Engineer: The target is endoribonuclease GhoS: MSQSATTCFVVTFRYQEEGLADLAKLTGQLTLQGFVTSVADENGVPHELGSNSFALITPLDQEDVRQLAQKLGQVALGKAPEADIVTYEDYVKRLHTDT

The starting minibinder is: SYIREFYETLRNEGIDITFDEVRRVMYRAGDIYSRYLERDGARVSEAEAAQQAKIIVLAELAKYLSDEEYARLANNPSMIQRALDAFLAFRRSQ

A model of the two together, with the target as the first chain:
Amino acid sequence: MSQSATTCFVVTFRYQEEGLADLAKLTGQLTLQGFVTSVADENGVPHELGSNSFALITPLDQEDVRQLAQKLGQVALGKAPEADIVTYEDYVKRLHTDT
Amino acid sequence: SYIREFYETLRNEGIDITFDEVRRVMYRAGDIYSRYLERDGARVSEAEAAQQAKIIVLAELAKYLSDEEYARLANNPSMIQRALDAFLAFRRSQ
């Protein structure tokens, strides 16, 4: 039996935001390369991610996705953002435990 | 060779990557893509598979390019497509 080679990762960007244009630039660049702003649950119902958070379903490992996302963020923003990455499973767990 | 074609595509656009680095990209991206197709290929469309190939190739290239070089690549869809075509041709030749 083979397991799927893909994982759903969520990257969250942190940077000095200088206006609403920054989020639009980031969103445009990330979605162009296949990242999404919502993830469907097991029933097919989409759930929006938080601001500056983007998901990618991919066979890449976690560090490779982080590096890709960081480069795309740099392209979009013209400045080096931080890119924090977790699996979607862990992202959802954080939402349940955050206050 | 398809590796040479990939390399020349990038060099012609001023990307300062070595031939050995391109070889590493092609083989590592190829290994990832082959595993993906082995496990998921029966249930993904050709378009989905091609998009993953692009994502994999771009992610591997990011390891060797400066931020400026990567921006030049990311903002050039025709260069990306030529490089992707060379990668896919390389895969078929293996």

Analyst: All structures and binding effects here are predicted, not measured, and may be mistaken.

Engineer: After the binder edits Y36L, I56F and L58Q, does binding go down?

Analyst: Yes, predicted binding drops sharply. Binder Y36 rests against target T6 and P59, which the smaller leucine hardly reaches. F56 keeps the contacts with target P59 and L60, and Q58 gains a hydrogen bond to target Q33, but binder Q52 loses its bond to target T58 and its packing against P59. Looser packing around that proline may be the cost.

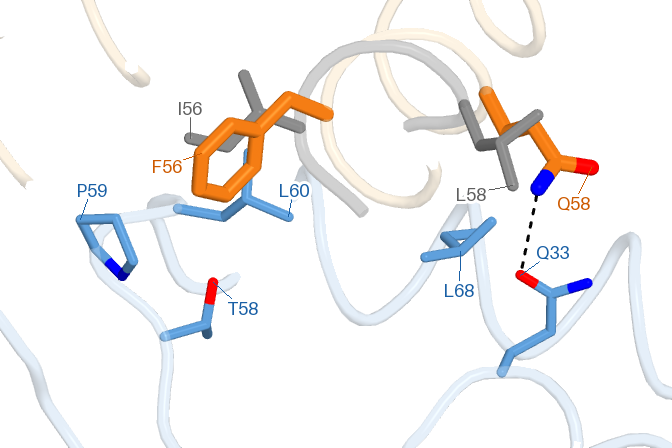
I56F and L58Q, with old side chains gray, new ones orange, and target residues including Q33, P59 and L60 blue. Here and below, any dashes link polar atoms that lie close in one sampled model; the text goes by what most predictions agree on, which may be fewer bonds.

Engineer: Do R35W and R39W undermine what the running best, still the starting design, does well?

Analyst: No, the variant is predicted to keep pace. W35 lies against target A5 and P59, which arginine only grazes, and W39 adds target Q3. The extra contact brings no clear benefit, so neither edit stays.

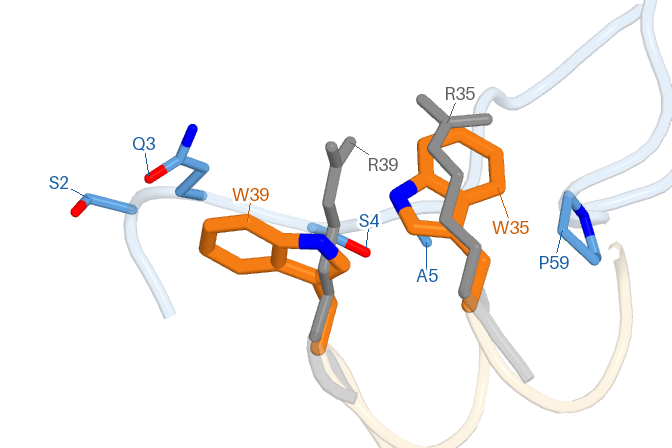
R35W and R39W with target Q3, A5 and P59.

Engineer: Are D40F and A59M likely to make the binder stickier?

Analyst: No, it is predicted to be far less sticky, and its placement is too uncertain to read new contacts. Phenylalanine cannot make D40's hydrogen bonds to target S4 and the A5 backbone, and methionine may crowd the spot where A59 meets target L60 and L68.

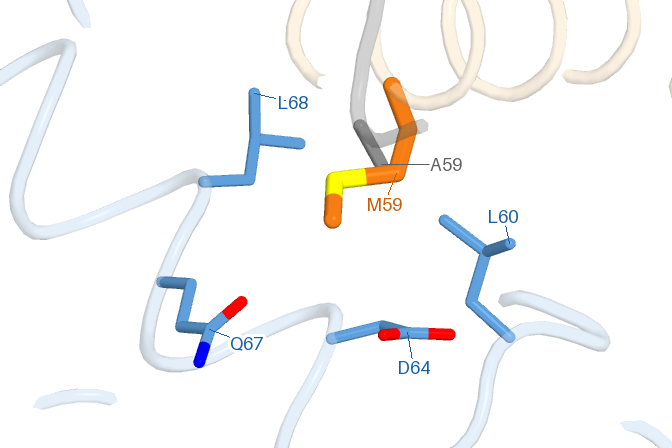
A59M with target L60, D64 and L68.

Engineer: Should I prioritize R39M, I56E and A59T?

Analyst: No, computed binding falls steeply. M39 adds target T6, but E56 largely gives up isoleucine's packing against target P59 and L60, and T59 meets target D64 instead of L60 and L68. Binder D40 also loses its hydrogen bonds. Polar side chains probably suit this hydrophobic patch poorly.

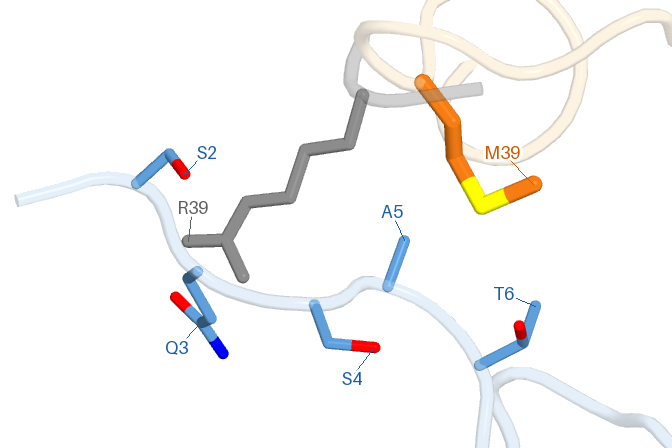
R39M with target S4, A5 and T6.

Engineer: Is the variant with Q51M and S66T predicted to be the better binder?

Analyst: Yes, predicted better, and it becomes the running best. Like the residues they replace, M51 only brushes target Q33 and G34, and T66 target K71. The gain may be indirect: binder K54 now hydrogen-bonds to target Q33, and binder Y70 reaches target L72.

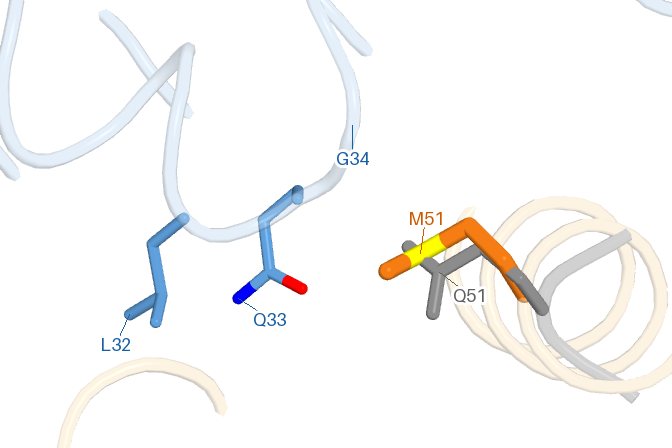
Q51M with target L32, Q33 and G34.

Engineer: Does binding go down after K63L, L65Y and N75S?

Analyst: Yes, modelled binding goes down a long way. L63 cannot form lysine's salt bridge with target D64, a plausible cause. Y65 preserves the backbone hydrogen bond to target K71, while S75 loses only faint contacts with target Q29 and V75.

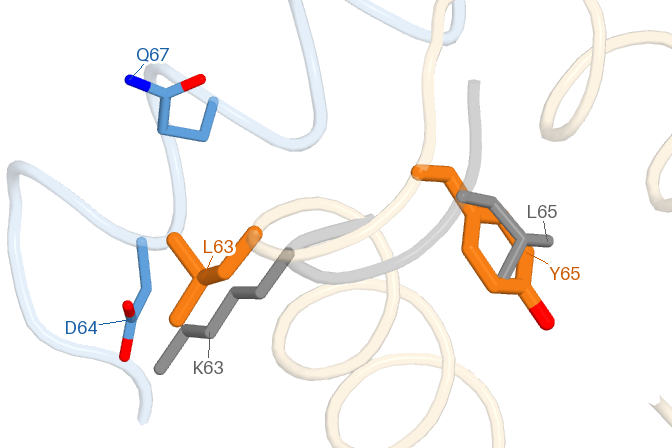
K63L and L65Y with target D64 and Q67.

Engineer: Do R39H, K54M and K63E undermine the running best?

Analyst: Yes, severely, in the prediction. H39 still meets target A5, but M54 loses the hydrogen bond to target Q33, and E63 replaces target D64's salt-bridge partner with a like charge. Either lysine could matter.

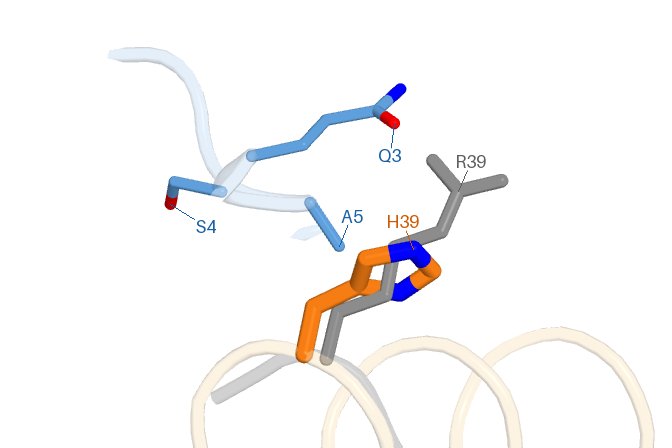
R39H with target Q3, S4 and A5.

Engineer: Would R43Y, I56L and I80V make the binder stickier?

Analyst: No, it is expected to be less sticky. Position 43 makes no stable contact either way, and V80 loses a faint one with target Q33. L56 still covers target P59 and L60, but binder Q52 and K54 lose their bonds to target T58 and Q33. Even these conservative swaps may shift the fit.

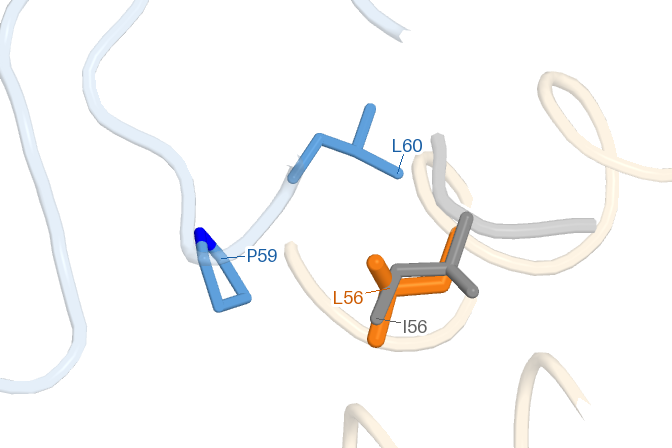
I56L with target P59 and L60.

Engineer: Should I give I32Y and I80N priority?

Analyst: No, predicted binding falls. Y32 keeps target P59, adds L60 and hydrogen-bonds to D64. Meanwhile, N80 loses a light touch on target Q33, and binder Q52 slips off target P59. These contacts do not readily explain the decline.

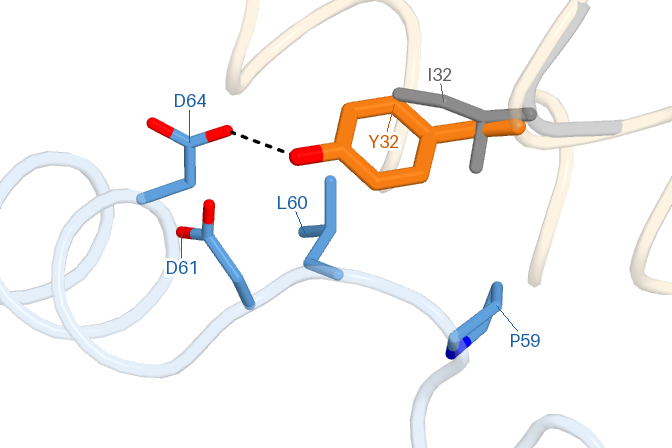
I32Y with target P59, L60 and D64.

Engineer: Do I55Q, A62P and D67P give the better binder?

Analyst: No, it is predicted worse. Q55 trades packing against target L56 for a bond to the target's Q33 backbone. P62 still meets target K71, but that lysine loses its salt bridge with binder D67 and its bond to binder L65's backbone. Both prolines may also strain their helices.

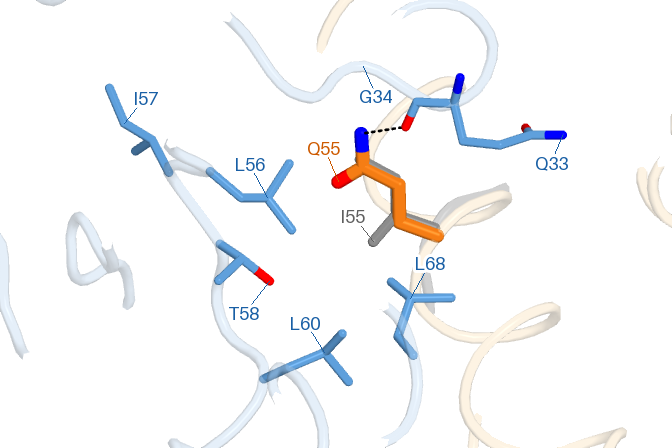
I55Q with target Q33, L56 and T58.

Engineer: With R35Q, K54E and I80V, is binding going down?

Analyst: Yes, the predicted drop is large. Q35 skims target A5 as arginine does, V80 again leaves target Q33, and E54 loses the hydrogen bond to it. Glutamate cannot donate that bond as lysine can, which may contribute.

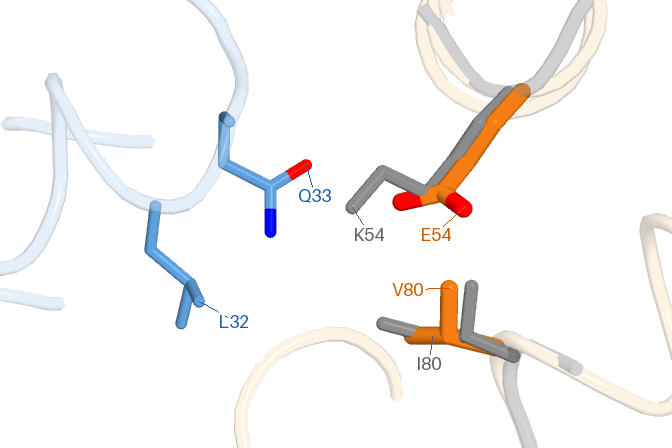
K54E and I80V with target L32 and Q33.

Engineer: Do M51Q and A71I undermine the running best?

Analyst: Yes, computed binding weakens. I71 sits against target V75 just as alanine does. The restored Q51 remains at the margin, near target Q33 and G34, but binder K54's bond to target Q33 disappears, perhaps explaining the loss.

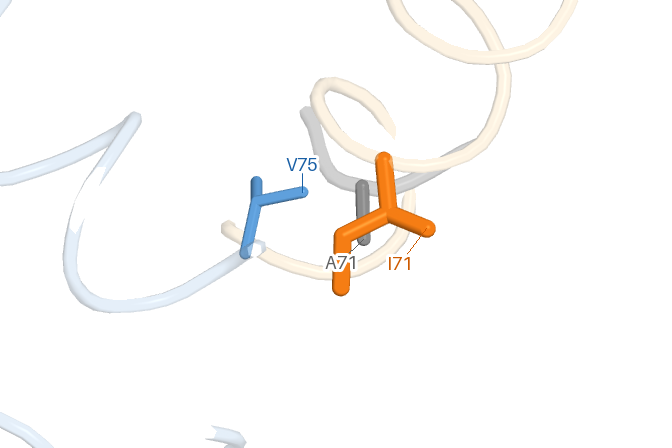
A71I with target V75.

Engineer: Are R39L, E60M and A74I likely to make it stickier?

Analyst: Yes, it is predicted stickier, and all three join the running best. L39 keeps the contact with target A5. M60 replaces a negative charge near target D64 with neutral packing, probably relieving repulsion. I74 spans target L72 and V75, where alanine reaches only V75, though binder Y70 lets go of target L72. Binder K63 also gains a bond to target Q67. No single edit can take the credit.

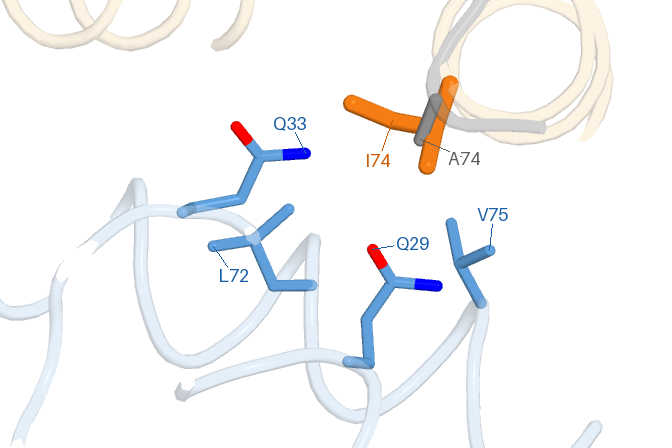
A74I with target L72 and V75.

Engineer: Should I prioritize R43K, Q52E and T66L?

Analyst: There is no particular reason to: predicted binding is about level, so the running best stands. Binder loop positions 43 and 66 remain peripheral. E52 keeps the bond to target T58 and the packing against T58 and P59, but loses the bond to the target's I57 backbone, which may therefore be dispensable.

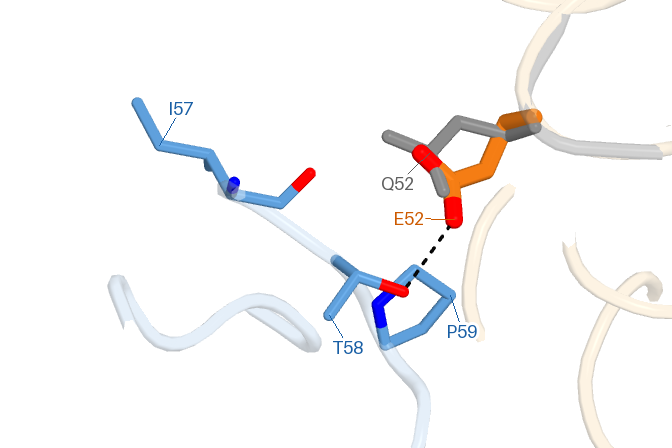
Q52E with target I57, T58 and P59.

Engineer: Is the variant with L39H, L58R and A59V the better binder?

Analyst: No, it is predicted far worse. H39 keeps target A5, R58 bonds to target Q33 while binder K54 loses that bond, and V59 adds target D64. However, binder I55 and M60 come off target L56 and D64. Branched valine may wedge helix 3 away.

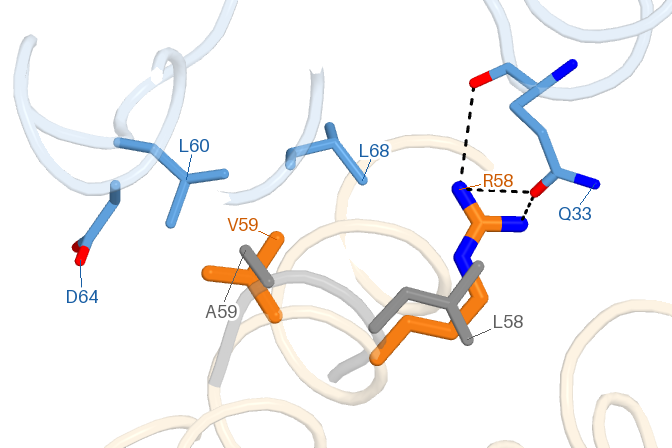
A59V and L58R with target Q33, L60, D64 and L68.

Engineer: After Y36M, L58F and T66S, does binding go down?

Analyst: Yes, modelled binding falls heavily. M36 keeps target P59 but loses T6, F58 leans on target Q33, and S66 still only grazes target K71. Binder K54 loses its Q33 bond, and binder Q52 and I74 lose packing against target T58 and L72. The missing tyrosine ring or the added bulk at 58 could be responsible.

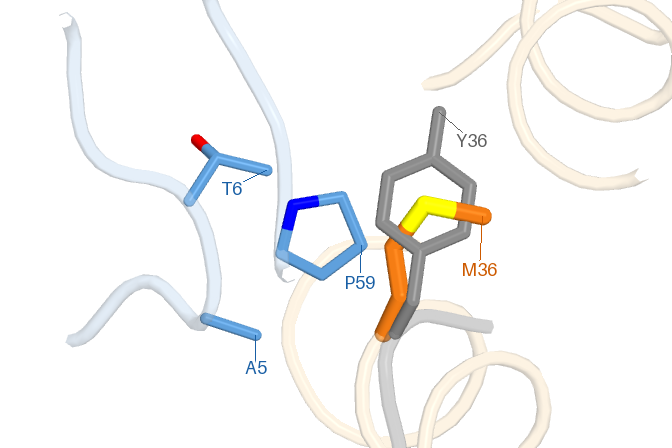
Y36M with target A5, T6 and P59.

Engineer: Which design is best overall?

Analyst: The one carrying R39L, Q51M, E60M, S66T and A74I. It has a confidently modelled interface and is predicted to bind far better than the start: SYIREFYETLRNEGIDITFDEVRRVMYRAGDIYSRYLELDGARVSEAEAAMQAKIIVLAMLAKYLTDEEYARLINNPSMIQRALDAFLAFRRSQ

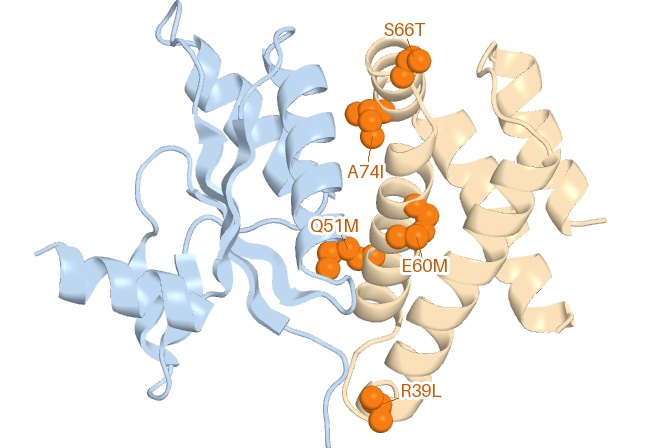
The final complex, with the target pale blue, the binder pale orange and side chains that differ from the start as orange spheres.

Engineer: What does this target want from a binder?

Analyst: The predictions favor hydrophobic cover for target L56, P59, L60 and L68, supplied by binder I32, I55, I56, aromatic Y36 and small A59. They also favor nonpolar I74 against target L72 and V75, and neutral M60 beside target D64. Binder position 39, against target A5, appears tolerant.

Around that packing, the favored designs have polar partners: binder D40 for target S4 and A5, Q52 or E52 for target T58, K54 for target Q33, positive K63 for target D64, and negative D67 for target K71.

Because the edits come in groups, individual blame is uncertain. Still, the predictions argue against replacing binder Y36, I56 or L58, enlarging A59, removing those charged partners, or putting prolines in the interface helices.